# Side-chain swaps in a minibinder against human NLRP14

The target was a segment of human NACHT, LRR and PYD domains-containing protein 14 (NLRP14). Its site was mostly helical, with both hydrophobic and charged side chains.

Target sequence: GSHMADSSSSSFFPDFGLLLYLEELNKEELNTFKLFLKETMEPEHGLTPWNEVKKARREDLANLMKKYYPGEKAWSVSLKIFGKMNRKDLCERAKEEINWSAQLE

Starting binder, 86 residues: QTEEEKKRDEKAFKAAVKTLKEVKKAAKTADENMSKKKIRKFVKKQVKKQFKDLDEVPESFKETLIPMLVKYMMRLLKKRKAKKAQ

This is the structural model for those sequences.
């Protein structure tokens, strides 16, 4: 399992960790993820993010998630989407591997 | 966060993505029974290579990156082994 990042959090880990989870998605699943993300983003940010998300590669998508959902929010949004698209296995893996203090609060 | 910190973070992310691509490439041809120890050695070598010119990136970032990529590579090899067993 993951160790504590007890004294400070790194802005690198959430971005790259998310990319590794997106890499677990095949092309069809990635498109499904993008459609759920569109639904999530539209009330908060309008249609502009969809122009960027629609054609994003997985690494670009990780960066876009950080842009629109800074800090731990990108993870919480992504995990909800994984649950909606029937990839709860990724949600359970995240609980085990990350063991974030933010999840306990 | 300063502009200098943002540029450092961007460089670190790009190096991590390059490392990820090398891991994915190696996982396609590596021995699917490769031990965790050998996988870690390979990942450490790739991190050293891809981050060699990035002195501004903290060692703690690289220390966090290595186990993430080791676990990822192990999953790729396990999937390949399972696929071949069919």
């Amino acid at each position: 399992g993951s160790h504590m990042a007890d004294s400070s959090s790194s802005s690198f880990f959430p971005d790259f960790g998310l990319l590794l989870y997106l890499e677990e998605l095949n092309k069809e699943e990635l498109n499904t993820f993008k459609l759920f993300l569109k639904e999530t983003m539209e009330p908060e940010h309008g249609l502009t993010p969809w122009n960027e998300v629609k054609k994003a590669r997985r690494e670009d998508l990780a960066n876009l998630m950080k842009k629109y959902y800074p800090g731990e929010k990108a993870w919480s949004v992504s995990l909800k989407i994984f649950g909606k698209m029937n990839r709860k296995d990724l949600c359970e893996r995240a609980k085990e591997e990350i063991n974030w203090s933010a999840q306990l609060e | 966060q300063t502009e200098e910190e943002k540029k450092r973070d961007e460089k670190a992310f790009k190096a991590a993505v390059k490392t990820l691509k090398e891991v994915k490439k190696a996982a396609k041809t590596a021995d699917e029974n490769m031990s965790k120890k050998k996988i870690r050695k390979f990942v450490k070598k790739q991190v050293k290579k891809q981050f060699k010119d990035l002195d501004e990136v903290p060692e703690s970032f690289k220390e966090t990156l290595i186990p993430m990529l080791v676990k990822y590579m192990m999953r790729l090899l396990k999937k390949r082994k399972a696929k071949k067993a069919q």

The binder met the site through helices 1 and 3. Nothing was assayed: all structures and effects on binding were predicted by a model. Residues below belong to the binder unless marked as the target's.

## Phe13→Tyr/Ala16→Ile

For predicted binding, Phe13→Tyr/Ala16→Ile was strongly detrimental. In helix 1, Phe13 had rested on target Asp15, Phe16 and Asn63. Tyrosine kept Asn63, traded the others for target Leu19 and hydrogen-bonded to the backbone of target Glu59. Ile16, like alanine, touched target Phe16. The added bulk may have fitted poorly, but neither swap was isolated.

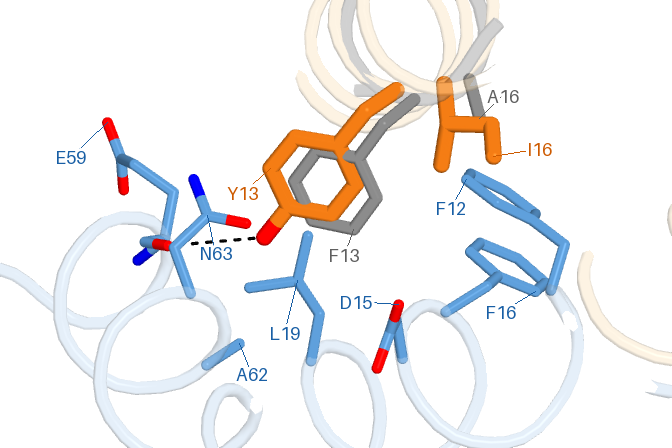
Phe13→Tyr/Ala16→Ile near target Asp15, Phe16, Leu19, Glu59 and Asn63, with old side chains gray, new ones orange and target residues blue. The close-ups each come from a single predicted structure, whose polar contacts are dashed; the discussion ignores those that don't recur across predictions.

## Val17→Ala/Lys71→Gly

Val17→Ala/Lys71→Gly yielded a binder predicted to grip less firmly than the best design so far. Val17 had packed against target Glu59, which alanine only grazed, and glycine gave up Lys71's faint contact with target Glu97. The pose shifted and Met68 left target Phe16. Lost packing or a more flexible helix 3 could have been responsible.

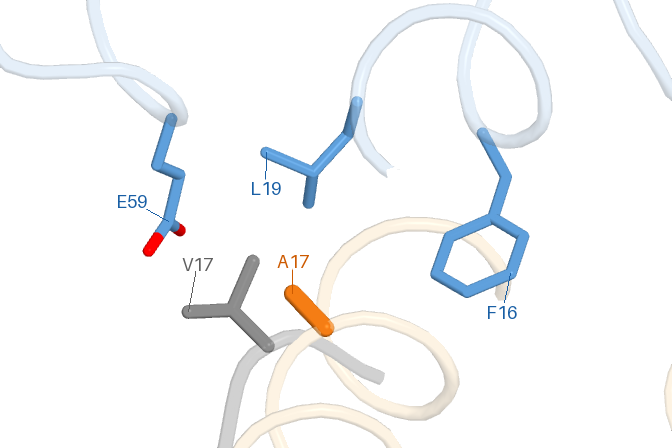
Val17→Ala beside target Phe16, Leu19 and Glu59.

## Leu20→Arg

With Leu20→Arg, predicted binding was sharply down. From helix 1, leucine had contacted target Phe16, Leu19, Leu20 and Glu23. Arginine lost target Leu19, and Tyr72 came away from target Glu23. A charged group probably suited this largely nonpolar patch poorly, despite the nearby glutamate.

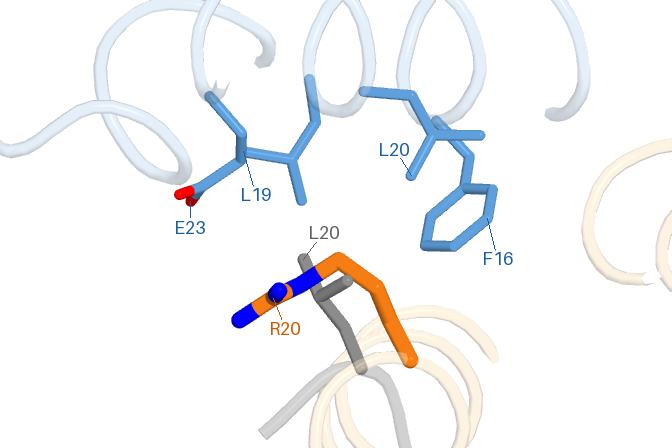
Leu20→Arg among target Phe16, Leu19, Leu20 and Glu23.

## Lys24→Glu

When Lys24→Glu was introduced, the model's verdict was impaired binding. The helix 1 lysine had formed a salt bridge with target Glu23. Glutamate put like charges together instead, so attraction presumably became repulsion.

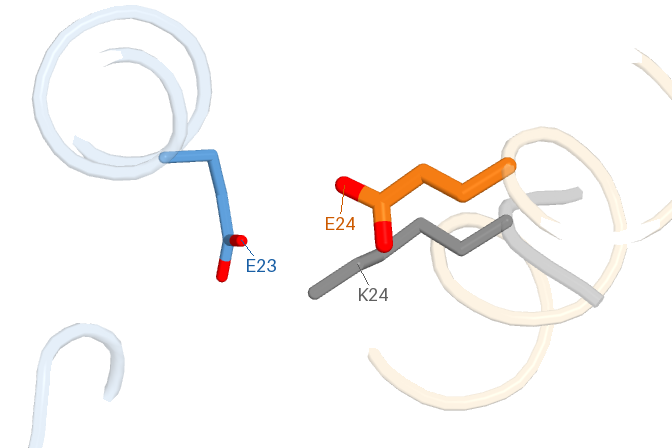
Lys24→Glu beside target Glu23.

## Leu69→Lys

The Leu69→Lys mutant looked like a large step backward in the predictions. Leu69, in helix 3, had lain against target Phe16, whereas the mutant could not be placed reliably on the target. Burying a charge beside that ring was probably costly.

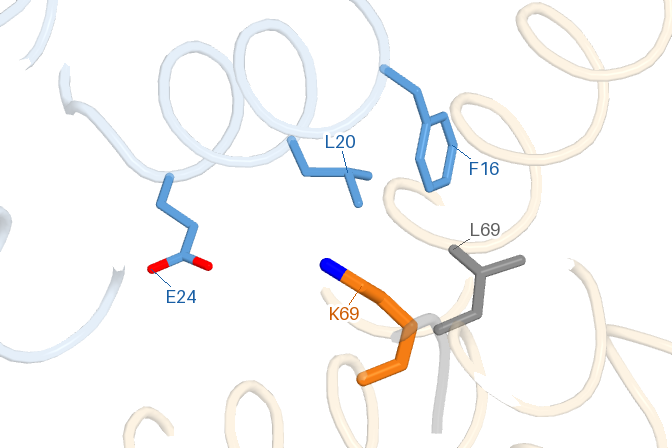
Leu69→Lys with target Phe16, Leu20 and Glu24.

## Val57→Asp/Tyr72→Trp

Grafting Val57→Asp/Tyr72→Trp onto the best design so far loosened its predicted grip. Loop position 57 made no lasting target contact in either form. In helix 3, tryptophan retained tyrosine's contacts with target Leu20 and Glu23, but Arg75 lost its salt bridge to target Glu24. The larger ring may have disturbed its neighbor, although an indirect effect of Asp57 remained possible.

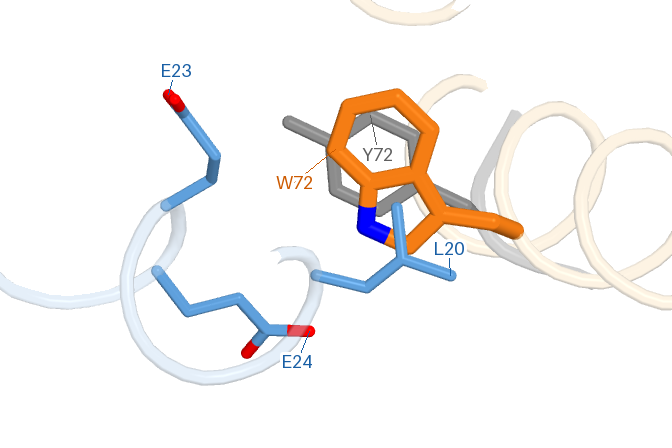
Tyr72→Trp near target Leu20, Glu23 and Glu24.

## Ala16→Leu/Tyr72→Met

Ala16→Leu/Tyr72→Met was detrimental to modelled binding. Leu16 reached beyond target Phe16 to target Leu19 and Leu20, while Met72 exchanged target Leu20 for Glu24. The pose moved, and binder Leu20 and Leu65 both lost target Phe16. New contacts thus appeared to come at the expense of established packing.

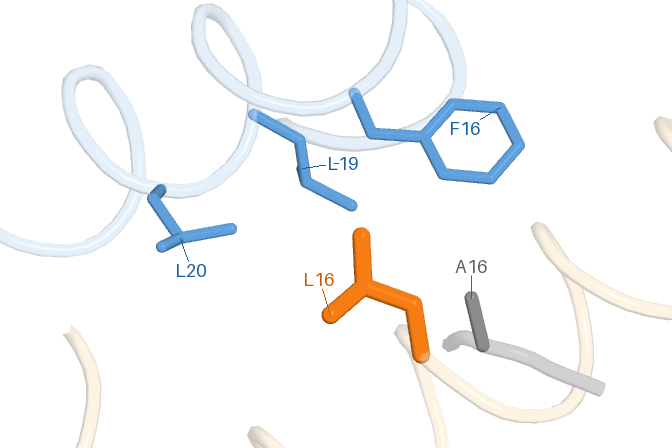
Ala16→Leu beside target Phe16, Leu19 and Leu20.

## Phe61→Met/Tyr72→Phe

Phe61→Met/Tyr72→Phe gave a binder expected to hold the target more firmly, and both swaps were carried forward. In helix 3, Met61 kept the contact with target Phe12 and added target Phe13, perhaps because its flexible chain could adapt to the rings. Phe72 preserved packing on target Leu20 and Glu23 without the hydroxyl. Their separate contributions were unknown.

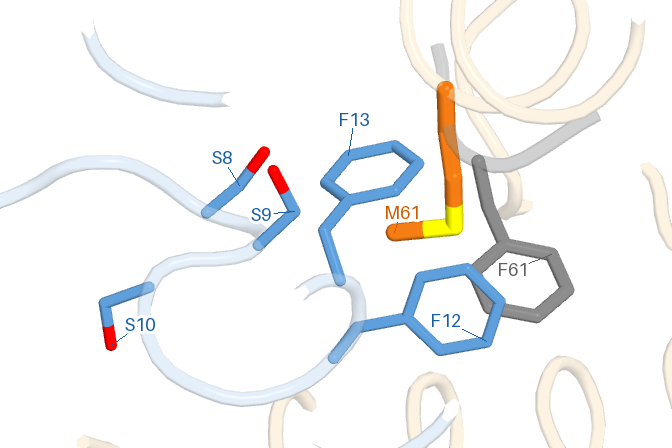
Phe61→Met near target Phe12 and Phe13.

## Met68→Ser

For Met68→Ser, computed binding was down. In the updated design, this helix 3 methionine spanned target Phe13, Phe16 and Leu20. Serine only brushed target Phe13 and Leu20, and Met61 also lost target Phe13. The short, polar side chain probably left a hydrophobic space unfilled.

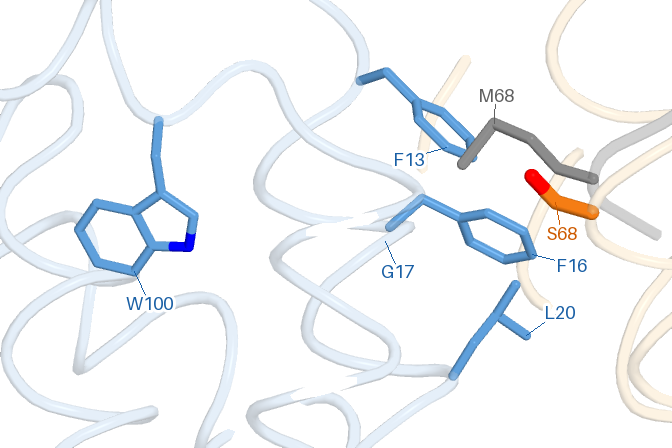
Met68→Ser among target Phe13, Phe16 and Leu20.

## Thr64→Gly

On introducing Thr64→Gly, the prediction was improved binding, and the swap was retained. Threonine had packed against target Phe13 from helix 3, whereas glycine scarcely reached it. The contacts did not explain the gain, though removing a branched, polar side chain may have eased the fit.

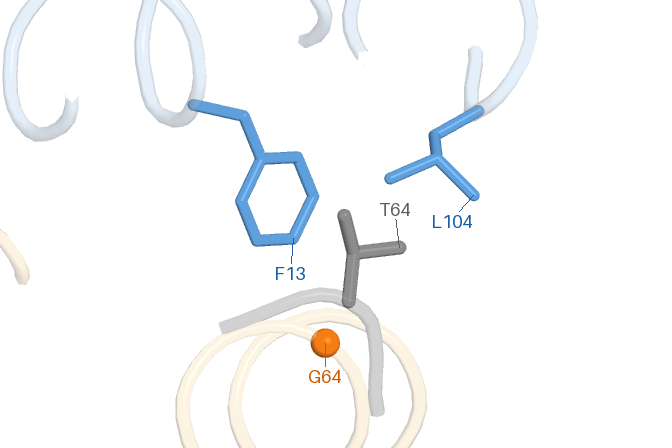
Thr64→Gly near target Phe13 and Leu104.

## Arg75→Trp/Lys79→Arg

The Arg75→Trp/Lys79→Arg mutant looked like a setback for predicted binding. Arg75, in helix 3, had formed a salt bridge with target Glu97 while lying against the like-charged target Arg93. Tryptophan rested on target Glu24 instead, and Arg79 lost lysine's slight contact with that residue. The missing salt bridge was a plausible cause, but was not tested alone.

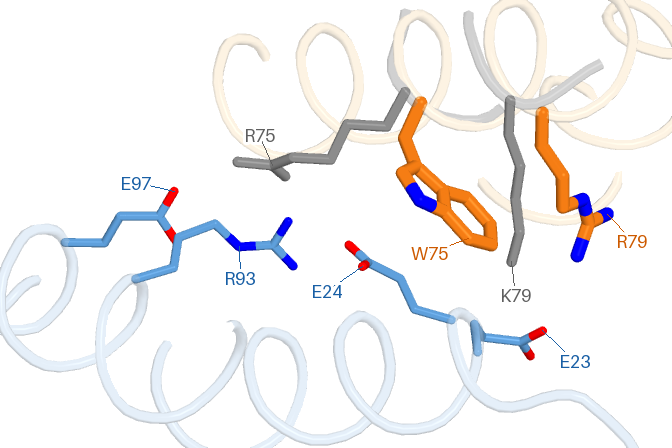
Arg75→Trp/Lys79→Arg near target Glu24, Arg93 and Glu97.

## Phe13→Asp/Leu20→Lys

Adding Phe13→Asp/Leu20→Lys greatly loosened the modelled grip. Phe13 had covered target Asp15 and Phe16, and Leu20 the patch around target Leu19. No dependable binding arrangement emerged for the mutant. Both swaps put charges where nonpolar groups had packed, and Asp13 may also have repelled target Asp15.

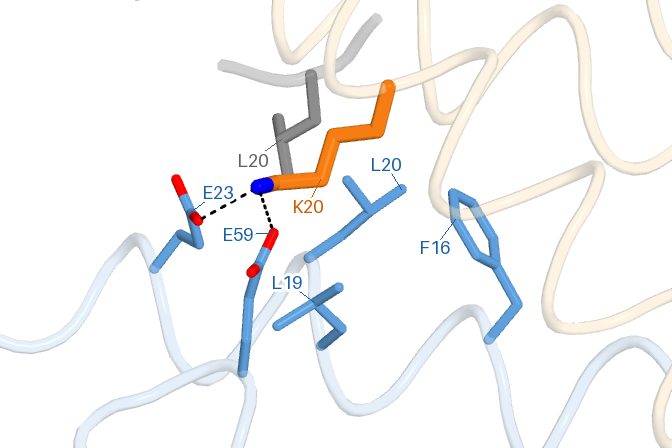
Leu20→Lys with target Phe16, Leu19, Leu20 and Glu23.

## Ala12→Val/Leu20→Gln

In terms of predicted binding, Ala12→Val/Leu20→Gln was detrimental. In helix 1, valine kept alanine's contact with target Phe12. Glutamine, like arginine earlier, lost target Leu19, while Lys24 gained a hydrogen bond to the backbone of target Glu23. The result suggested that even uncharged polarity was unwelcome at position 20, although Val12 may have contributed.

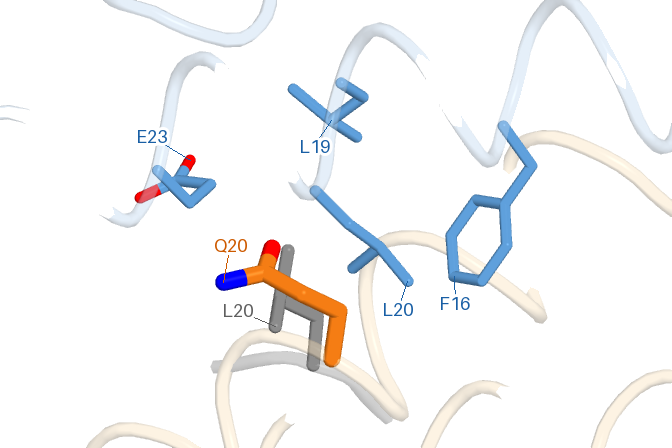
Leu20→Gln among target Phe16, Leu19, Leu20 and Glu23.

## Ala16→Gly/Phe72→Asp

Ala16→Gly/Phe72→Asp produced a binder with a weaker computed hold than the best design so far. Ala16 had contacted target Phe12 and Phe16, but glycine only skimmed the latter. Asp72 lost target Glu23 and hardly reached target Leu20. Arg75 regained its salt bridge to target Glu24, which apparently could not offset the thinner packing.

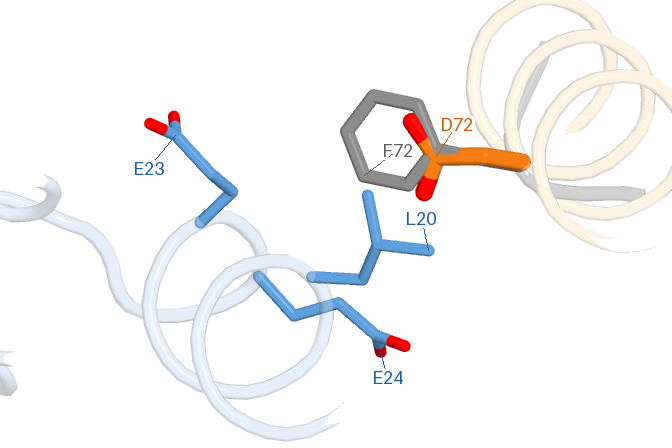
Phe72→Asp near target Leu20, Glu23 and Glu24.

## Leu20→Glu/Arg75→His

With Leu20→Glu/Arg75→His, expected binding fell steeply, and the model could not position the binder with confidence. Glutamate replaced leucine's nonpolar packing with a negative charge near target Glu23. Histidine, shorter and mostly neutral, was unlikely to preserve Arg75's salt bridge to target Glu97. Either swap could have driven the loss.

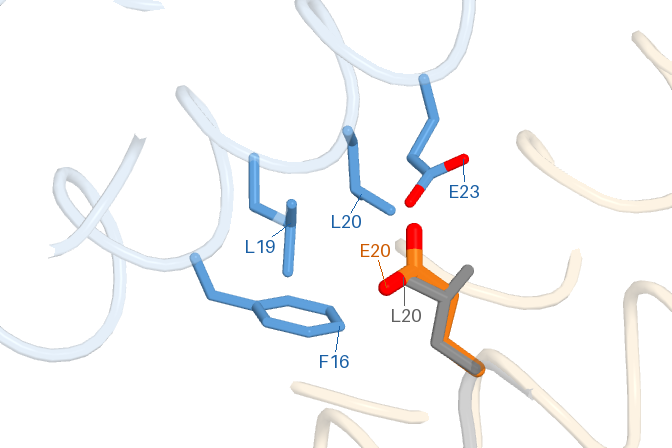
Leu20→Glu, laid onto the earlier design's pose, with target Phe16, Leu19, Leu20 and Glu23.

## Leu69→Tyr

When Leu69→Tyr was introduced, the predicted verdict was essentially no change, and leucine was kept. Tyrosine likewise packed against target Phe16. Elsewhere, Asp9 gained a hydrogen bond to target Ser10 and Leu65 reached target Phe13, while Ala16 lost target Phe12. Together with the lysine result, this suggested that position 69 tolerated bulk better than positive charge.

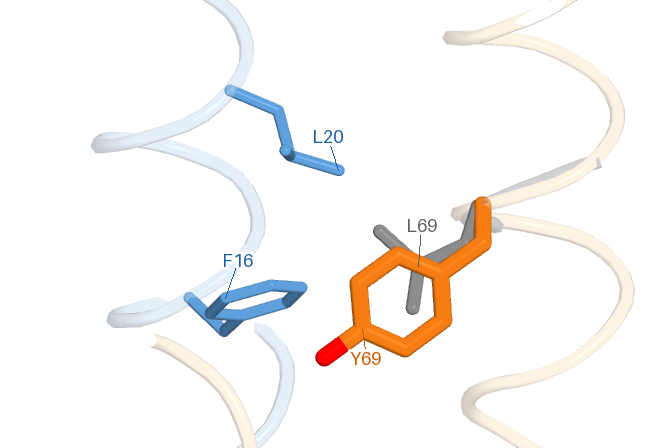
Leu69→Tyr beside target Phe16 and Leu20.

## The best design and the site's preferences

The best design overall carried Phe61→Met/Thr64→Gly/Tyr72→Phe. It was predicted to bind far better than the starting binder, through a confidently modelled interface.

Final sequence: QTEEEKKRDEKAFKAAVKTLKEVKKAAKTADENMSKKKIRKFVKKQVKKQFKDLDEVPESMKEGLIPMLVKFMMRLLKKRKAKKAQ

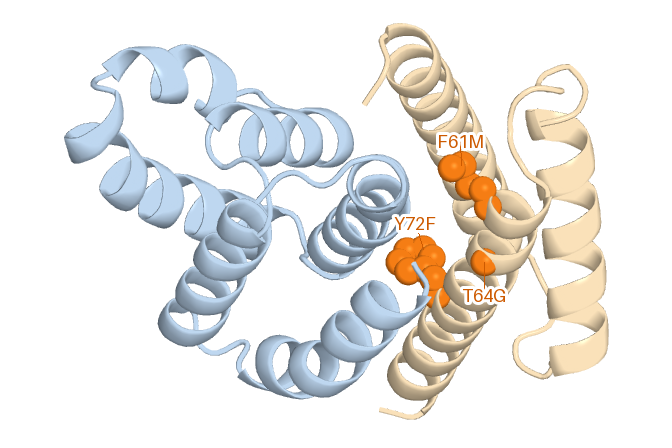
The final complex, with the target pale blue, the binder pale orange and side chains that differ from the start as orange spheres.

The predictions favored nonpolar coverage of target Phe12, Phe13, Phe16, Leu19 and Leu20. Binder helix 1 supplied Phe13, Ala16 and Leu20, and helix 3 supplied Met61, Leu65, Met68, Leu69 and Phe72. The clearest preferences were for leucine at 20, a long hydrophobic side chain at 68, leucine or tyrosine at 69, and glycine over threonine at 64. Support for Phe13, Ala16, Met61 and Phe72 came only from paired swaps, and Leu65 was never varied.

Around this core, the predictions favored positive side chains facing target glutamates: Lys24 opposite Glu23 and, less certainly, Arg75 opposite Glu97. They argued against charged or polar replacements at binder position 20, lysine at 69, a small polar residue at 68 and an acid facing target Glu23.